# An antibody Fv against a Trp operon repressor homolog

The target was a Trp operon repressor homolog from Gammaproteobacteria, possibly a single domain of it.

Target sequence: MENVRWQSVLELVSLPRASEDTAMLLGLLLSHDEREAIGGRLAVFRALLDGQQSQRQIAASLGVSIATITRASNNLKTMSEAERALLSRLIL

The starting design was an antibody Fv that could not be placed reliably on the target.

Starting sequences: VH: QVQLLQGGAGLLKPSETLSLTCAVYGGSVSDVDISWIRQPPGKGLEWIGEILDNTIINYNPSLESRISISVDTSKNQVFLRVRFVTAADTAVYFCSGVYLDDDSDEVVYIWGQGTMVTVSS VL: DIVMTQSPLSLPVTPGEPASISCRSSQSLIDPFGLNLLVWYLQKPGQAPHLLIYLADERASGVPGRFSGSGSGTDFTLKISRVEVEDVGVYYCMQGKQPPHTFGQGTKLEIK

Predicted structure:
């Protein structure tokens, strides 16, 4: 089952924890580069969903290529309105 | 679509200041990220610097003490200045741009025609 | 600075044959989204460079389908499935990951 291991991760991270325990867990499970990548993706999606900045402003302020921001924006456009609303509630 | 047209002086003496322009047509300079790239005769490309979102300026550290990039939105132009030129600054100078095409939602890369700059010995 | 290394530097090709150009970077070009910030340009004789490929594998609008890019991290390849006479010129890779942005030395494609 290709998603069995991923399901285990989902179940684990869904449990409530103190932030220092979560930091220890994610520090074990993720490399430094992986943590930086996840943080960067979160910042980009938050900025896009917030709607206060243009894509060029987001690229400049976060130090990310405009091509990357455009790819992320187009990925969000493939989601349904309901999915985007849920995502906004989860991460804004 | 958006085009870049270059202007400025092509023949200089050592120690003079090189001044080049990059004019934006078919769009606003405020919507284009501009870079300057040069190419010495018969050689490869060298990135000089960029201006992003009309505010963030990055320079090649090898030239940083001598260069400036600025924008004049009223003229719809970006400028490059290189002070204290020498024969080593002889090259074709290009401006290039990146913008979002409203019709296709795609990132578009464009280049100016280039300006040959010669610094006499 | 990220050093970009192309091979071969000279590439004589018979029309109709495939061509392949390698580009290697001294550091990974992967951005926080897992995208490779690698660009391919073609400079035809007497012209400014023009874009072929961005994000390592995205063909620019108007670029013929015989051009393709691939690779990830530090190793990238530009392929031309069937070279045409109009493809002559110098091919450059460039990293867009961080300033100062840097180019490979160029690969001169010629008809033999």
């Amino acid at each position: 089952m290709e998603n069995v291991r991923w399901q285990s991760v989902l179940e684990l991270v869904s449990l409530p924890r103190a932030s220092e325990d979560t930091a220890m867990l994610l520090g074990l499970l993720l490399s430094h580069d992986e943590r930086e990548a996840i943080g960067g993706r979160l910042a980009v999606f938050r900025a896009l969903l917030d709607g206060q900045q243009s894509q060029r402003q987001i690229a400049a302020s976060l130090g990310v290529s405009i091509a990357t921001i455009t790819r992320a924006s187009n990925n969000l456009k493939t989601m349904s309105e309901a999915e985007r609303a849920l995502l906004s509630r989860l991460i804004l | 679509q958006v085009q870049l047209l270059q202007g400025g002086a092509g023949l200089l003496k050592p120690s003079e200041t090189l001044s080049l322009t990059c004019a934006v047509y078919g769009g606003s300079v405020s919507d284009v990220d501009i870079s300057w790239i040069r190419q010495p005769p018969g050689k490869g490309l060298e990135w000089i610097g960029e201006i992003l979102d009309n505010t963030i300026i990055n320079y090649n550290p090898s030239l940083e003490s001598r260069i400036s990039i600025s924008v004049d939105t009223s003229k719809n132009q970006v400028f490059l200045r290189v002070r204290f030129v020498t024969a080593a600054d002889t090259a074709v100078y290009f401006c290039s741009g990146v913008y979002l095409d409203d019709d296709s939602d795609e990132v578009v890369y464009i280049w100016g025609q280039g300006t040959m700059v010669t610094v006499s010995s | 600075d990220i050093v970009m290394t192309q091979s071969p530097l000279s590439l004589p090709v018979t029309p109709g044959e495939p061509a392949s150009i390698s580009c290697r970077s001294s550091q990974s070009l992967i951005d926080p989204f897992g995208l490779n910030l690698l660009v391919w340009y073609l400079q035809k004789p007497g012209q400014a460079p023009h874009l072929l490929i961005y994000l390592a594998d995205e063909r620019a609008s108007g670029v013929p389908g015989r051009f393709s890019g691939s690779g990830s991290g530090t190793d990238f390849t530009l392929k031309i499935s069937r070279v045409e006479v109009e493809d002559v010129g110098v091919y450059y890779c460039m990293q867009g990951k961080q300033p100062p942005h840097t180019f490979g030395q160029g690969t001169k494609l010629e008809i033999k």

Every structure and binding effect described here was predicted by computation, not measured. Each round mutated the template, meaning the best design up to that point. Binder residues carry VH or VL and are numbered sequentially along each chain, not by an antibody scheme.

## CDR-L1 and CDR-H2

Round 1 introduced VL F33R in CDR-L1, where the uncertain pose left the phenylalanine without identifiable partners. The mutant underperformed in silico. It also lacked a reliable pose, so contacts could not explain the difference.

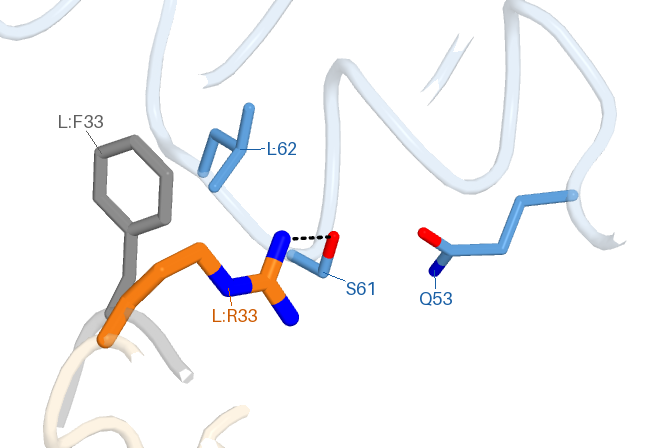
VL F33R is shown near target Q53, S61 and L62, with the old binder laid onto the new pose, the old side chain gray, the new one orange and target residues blue. The close-ups each come from a single predicted structure, whose polar contacts are dashed; the description keeps to bonds found in a majority of the models.

Round 2 made VH D53N in CDR-H2, again at a residue with no assignable contacts. It came out ahead in the prediction and became the template. The Fv now had a defined pose, with the asparagine grazing target R56 and A60. Removing a charge from an acidic set of loops may have helped, but such light contact did not explain the gain.

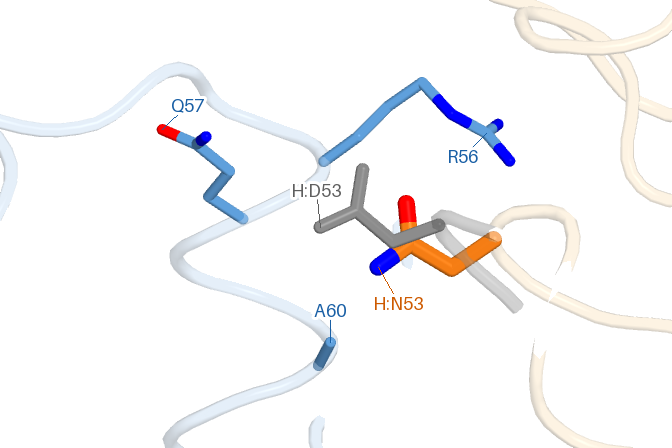
VH D53N is shown beside target R56, Q57 and A60.

## The loops around target R56 and T68

In round 3, VL D31L replaced an aspartate that hydrogen-bonded to target T68. The mutation was predicted to be severely damaging, and the pose became uncertain. Leucine is similar in size but its side chain cannot accept a hydrogen bond, which suggested that this polar link helped position CDR-L1.

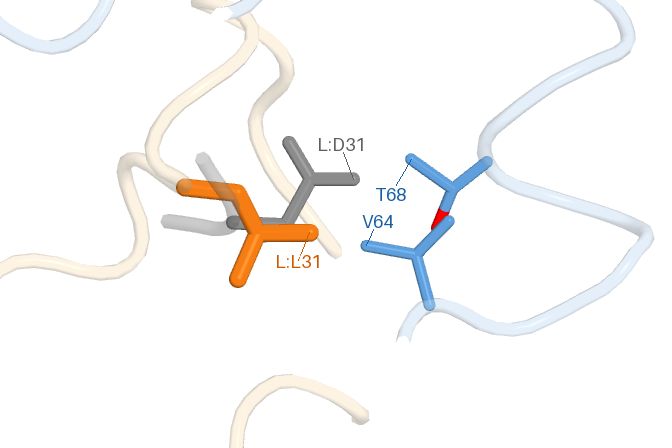
VL D31L is shown with target V64 and T68.

Round 4 combined VH L52D/L100F with VL P32E. VH L52 had no persistent partner, VH L100 lay against target Q55 and T70, and VL P32 rested on target V64. The combination fell behind in the prediction and could not be placed reliably. Extra bulk in CDR-H3 or a charge beside the nonpolar valine could have been responsible, but neither was isolated.

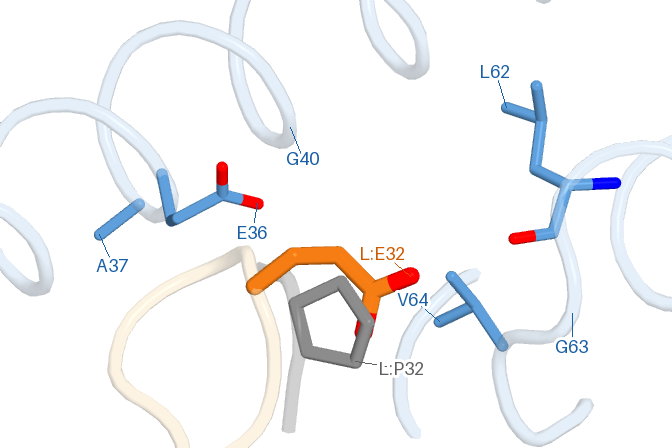
VL P32E is laid onto the earlier pose, among target E36, A37, G40 and V64.

Round 5 brought VH D31G to CDR-H1, where the aspartate had a backbone hydrogen bond with target R56. It underperformed badly in silico, leaving no dependable pose. Glycine can still form backbone bonds, so the likelier costs were a looser loop or the loss of negative charge near the arginine.

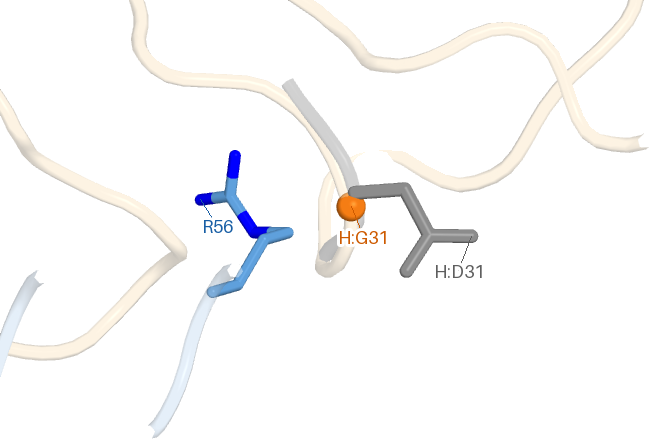
VH D31G is laid onto the earlier pose beside target R56.

Round 6 joined VH L52I to VL G34R/Y54N. VH L52 made no lasting contact, VL G34 brushed target A37 and R41, and the framework residue VL Y54 leaned on target A67. The set was predicted to be damaging, and its placement was unresolved. Repulsion from target R41 and lost aromatic packing were both plausible causes.

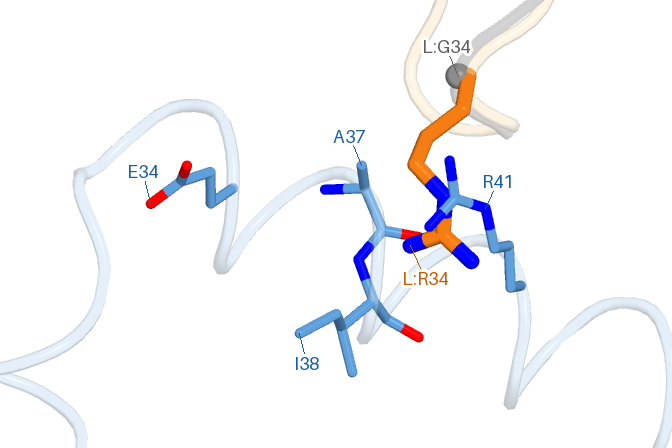
VL G34R is laid onto the earlier pose near target E34, A37, I38 and R41.

Round 7 paired VH V32Y with VL G34L. The valine had only skimmed target R56, as the glycine had target A37 and R41. This pair came out behind in the prediction, without a settled pose. Both mutations added bulk, which may have crowded the interface or reshaped the loops.

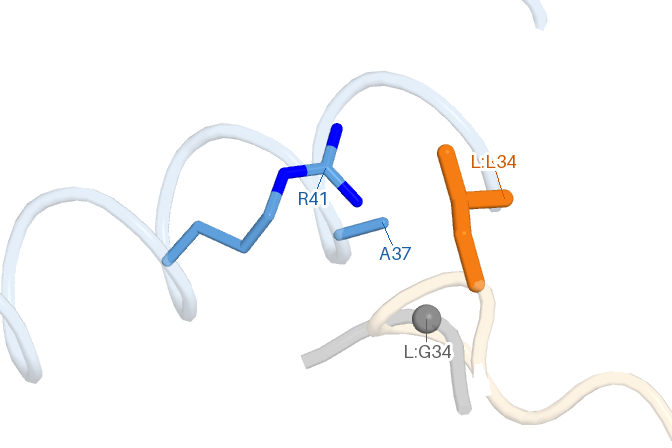
VL G34L is shown next to target A37 and R41.

In round 8, VH D31W/D33W accompanied VL D31Q. VH D31 had a backbone hydrogen bond with target R56, VH D33 formed a salt bridge to the same arginine, and VL D31 bonded to target T68. The variant fell far behind in the prediction and had no reliable placement. This echoed rounds 3 and 5, although the cost of replacing the salt-bridging aspartate could not be separated out.

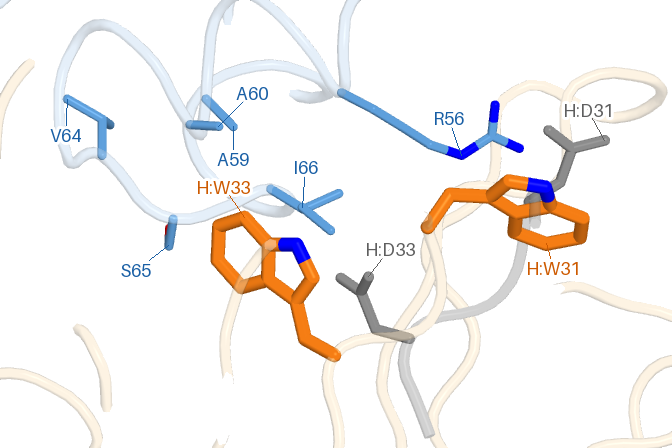
VH D31W/D33W is shown with target R56, A59, A60, V64, S65 and I66.

## Packing from target R41 to A72

Round 9 made VL F33L/L55S. VL F33 nestled among target R41, V44, F45, T68 and A72, with a backbone hydrogen bond to that arginine, while VL L55 covered target A67 and R71. Together the mutations were predicted to be highly damaging. No clear pose remained, probably because the smaller side chains gave up too much nonpolar packing.

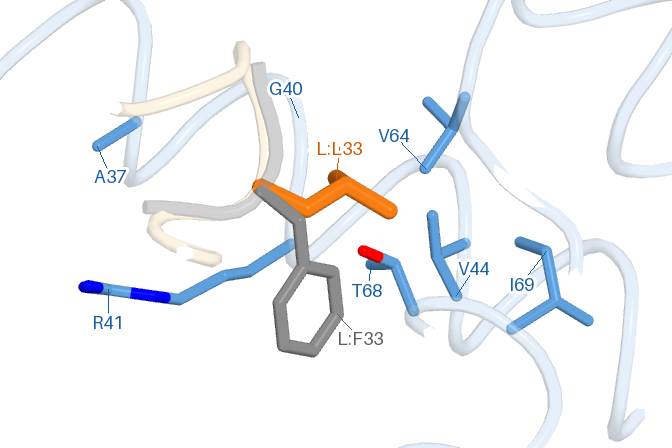
VL F33L is laid onto the earlier pose among target residues including G40, R41, V44 and T68.

Round 10 shortened a CDR-H3 side chain with VH L100V, where leucine had lain against target Q55 and T70. The mutant outperformed the template in silico and replaced it. Valine sat against target I66 instead, and VL L37 gained contact with target S65. A compact side chain with a hydrophobic partner seemed to suit this site, consistent with the poorer showing of the phenylalanine-containing variant in round 4.

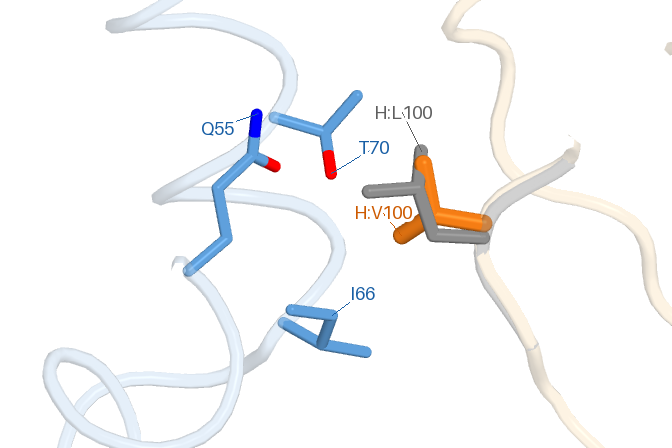
VH L100V is shown with target Q55, I66 and T70.

Round 11 introduced VL F33Q alone, replacing the ring that lay among target R41, V44, F45, T68 and A72. It underperformed in silico. Of those partners, glutamine kept only target R41 and T68. VH N53 gained contact with target Q57, but target R71 lost its packing with VL L55 and its salt bridge to VL D57. A polar side chain apparently could not fill the hydrophobic patch as the ring had.

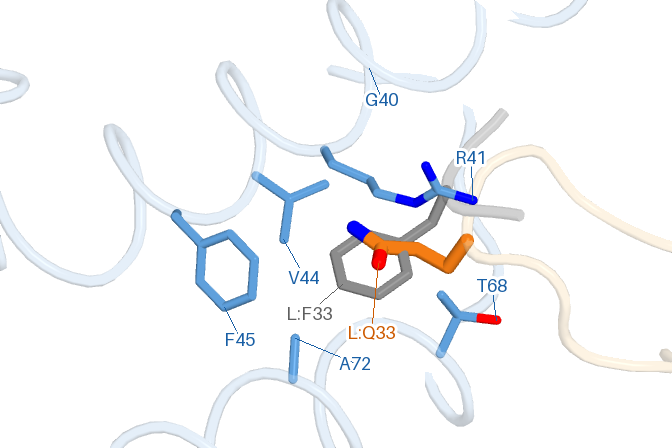
VL F33Q is shown among target G40, R41, V44, F45, T68 and A72.

## CDR-H3 at target N74 and K77

Round 12 made VH D105Y, at an aspartate that had a backbone hydrogen bond with target N74 and a salt bridge to target K77. The prediction put it behind the template. Tyrosine merely grazed target T70, N74 and K77. New packing appeared at target A37, Q57 and T68, but VL F33 lost its bond to target R41, and VL L55 and VL D57 lost hold of target R71. The bulky ring seemed a poor match for this polar surface.

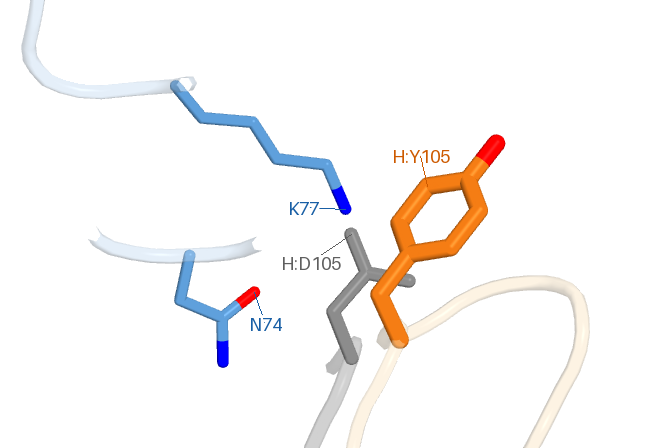
VH D105Y is shown beside target N74 and K77.

Round 13 changed the same aspartate through VH D105N and added VL L37Q, where leucine had rested on target S65. The pair was predicted to be advantageous, and both mutations were carried forward. VH N105 hydrogen-bonded to target Q55, S73 and N74, packing against the last and keeping its backbone bond. VL Q37 hydrogen-bonded to target S65 and T68. These amide networks probably outweighed the lost salt bridge, though neither mutation could be credited alone.

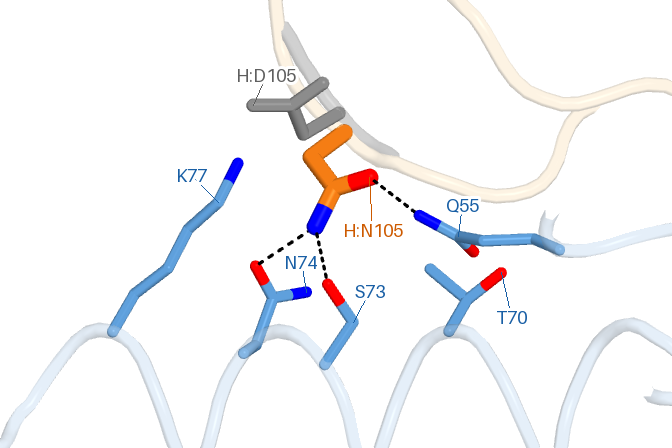
VH D105N is shown with target Q55, T70, S73, N74 and K77.

## The loops beside target R71, R56 and V64

In round 14, VL L35V shortened a leucine that lay across target T68 and R71. It came out behind in the prediction. Valine scarcely reached either residue, VL P32 lost target V64, and VL F33 exchanged target F45 for G40. Leucine's length appeared to help seat the whole loop.

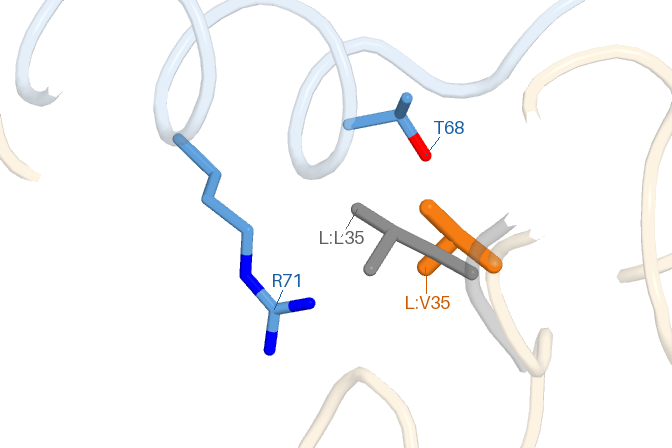
VL L35V is shown near target T68 and R71.

Round 15 placed VH V32D at a position in faint contact with target R56. The mutation was predicted to be tolerated, with about the same standing as the template, and was not kept. Aspartate likewise only brushed the arginine, and VH S30 lost its backbone hydrogen bond to it. No new salt bridge formed, which may be why the added charge brought no benefit.

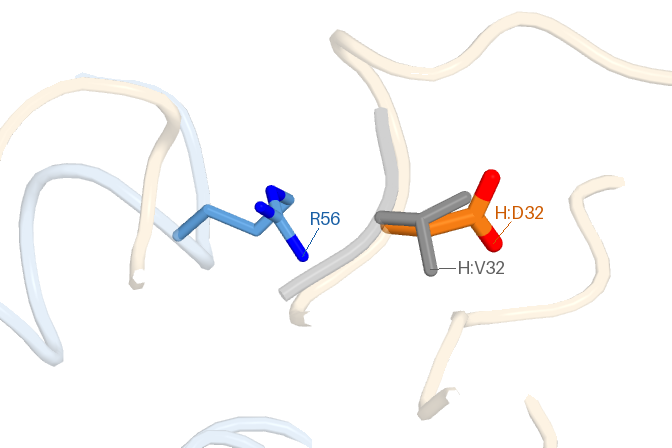
VH V32D is shown beside target R56.

Round 16 combined VH E106R/V107P with VL P32I. VH E106 had grazed target T70, VH V107 had lain on target A67 and T70, and VL P32 had rested on target V64. The variant strongly outperformed the template in silico and succeeded it. VL I32 spread across target A37, G40 and V64 and took over the backbone hydrogen bond to target R41 from VL F33. VH P107 kept the valine's partners, VH V100 added target T70, and VH R106 had no lasting contact. Target R71 lost its contacts with VL L55 and VL D57. Broader CDR-L1 packing and a proline-stiffened CDR-H3 were plausible explanations, but their shares were unknown.

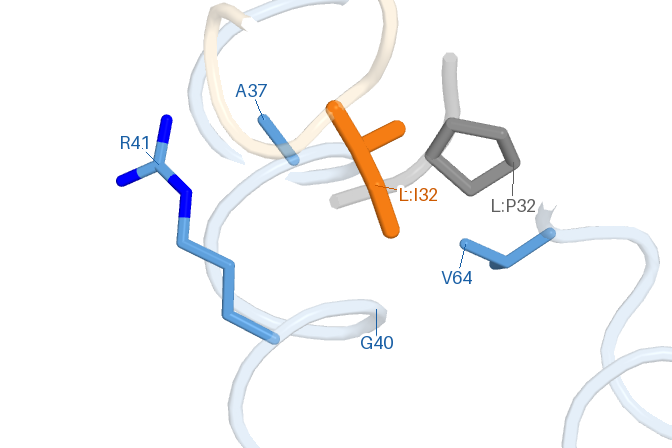
VL P32I is shown with target A37, G40, R41 and V64.

## The interface as a whole

The best design came from round 16 and carried VH D53N/L100V/D105N/E106R/V107P and VL P32I/L37Q. It came out far ahead of the start in the prediction, with a confidently modelled interface.

Final sequences: VH: QVQLLQGGAGLLKPSETLSLTCAVYGGSVSDVDISWIRQPPGKGLEWIGEILNNTIINYNPSLESRISISVDTSKNQVFLRVRFVTAADTAVYFCSGVYVDDDSNRPVYIWGQGTMVTVSS VL: DIVMTQSPLSLPVTPGEPASISCRSSQSLIDIFGLNQLVWYLQKPGQAPHLLIYLADERASGVPGRFSGSGSGTDFTLKISRVEVEDVGVYYCMQGKQPPHTFGQGTKLEIK

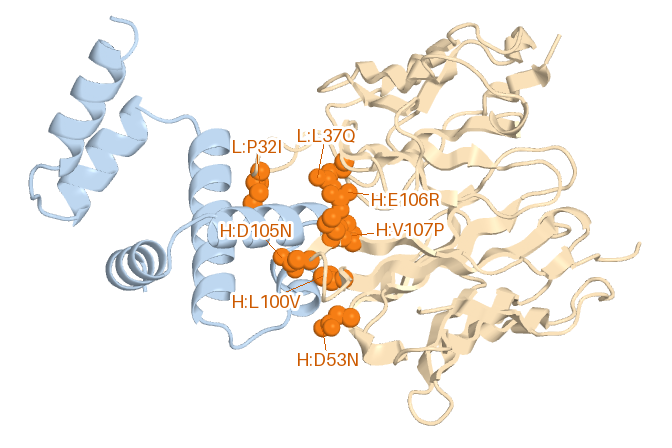
The final complex is shown with the target pale blue, the binder pale orange and side chains that differ from the start as orange spheres.

On this mostly helical site, the predictions favored hydrophobic packing from CDR-L1: an aromatic ring at VL 33 against target V44, F45 and A72, and leucine's reach at VL 35 toward target T68 and R71. In CDR-H3 they favored a compact valine at VH 100 against target I66. Isoleucine at VL 32 and proline at VH 107 also packed against the target, though they were supported only as part of a combination.

Around that packing, the predictions favored specific polar partners: aspartate at VL 31 for target T68, aspartates at VH 31 and probably VH 33 for target R56, and asparagine over aspartate at VH 53. Amides at VH 105 and VL 37 were jointly favored for the polar surfaces around target N74 and S65. The salt bridge to target K77 appeared dispensable, as did the one from VL D57 to target R71, which paired with VL E58 in the final model.

The predictions argued against replacing either chain's D31, removing the ring at VL 33, shortening VL L35 or putting tyrosine at VH 105. Large side chains at VL 34 also looked unfavorable, although they were only tried alongside other mutations.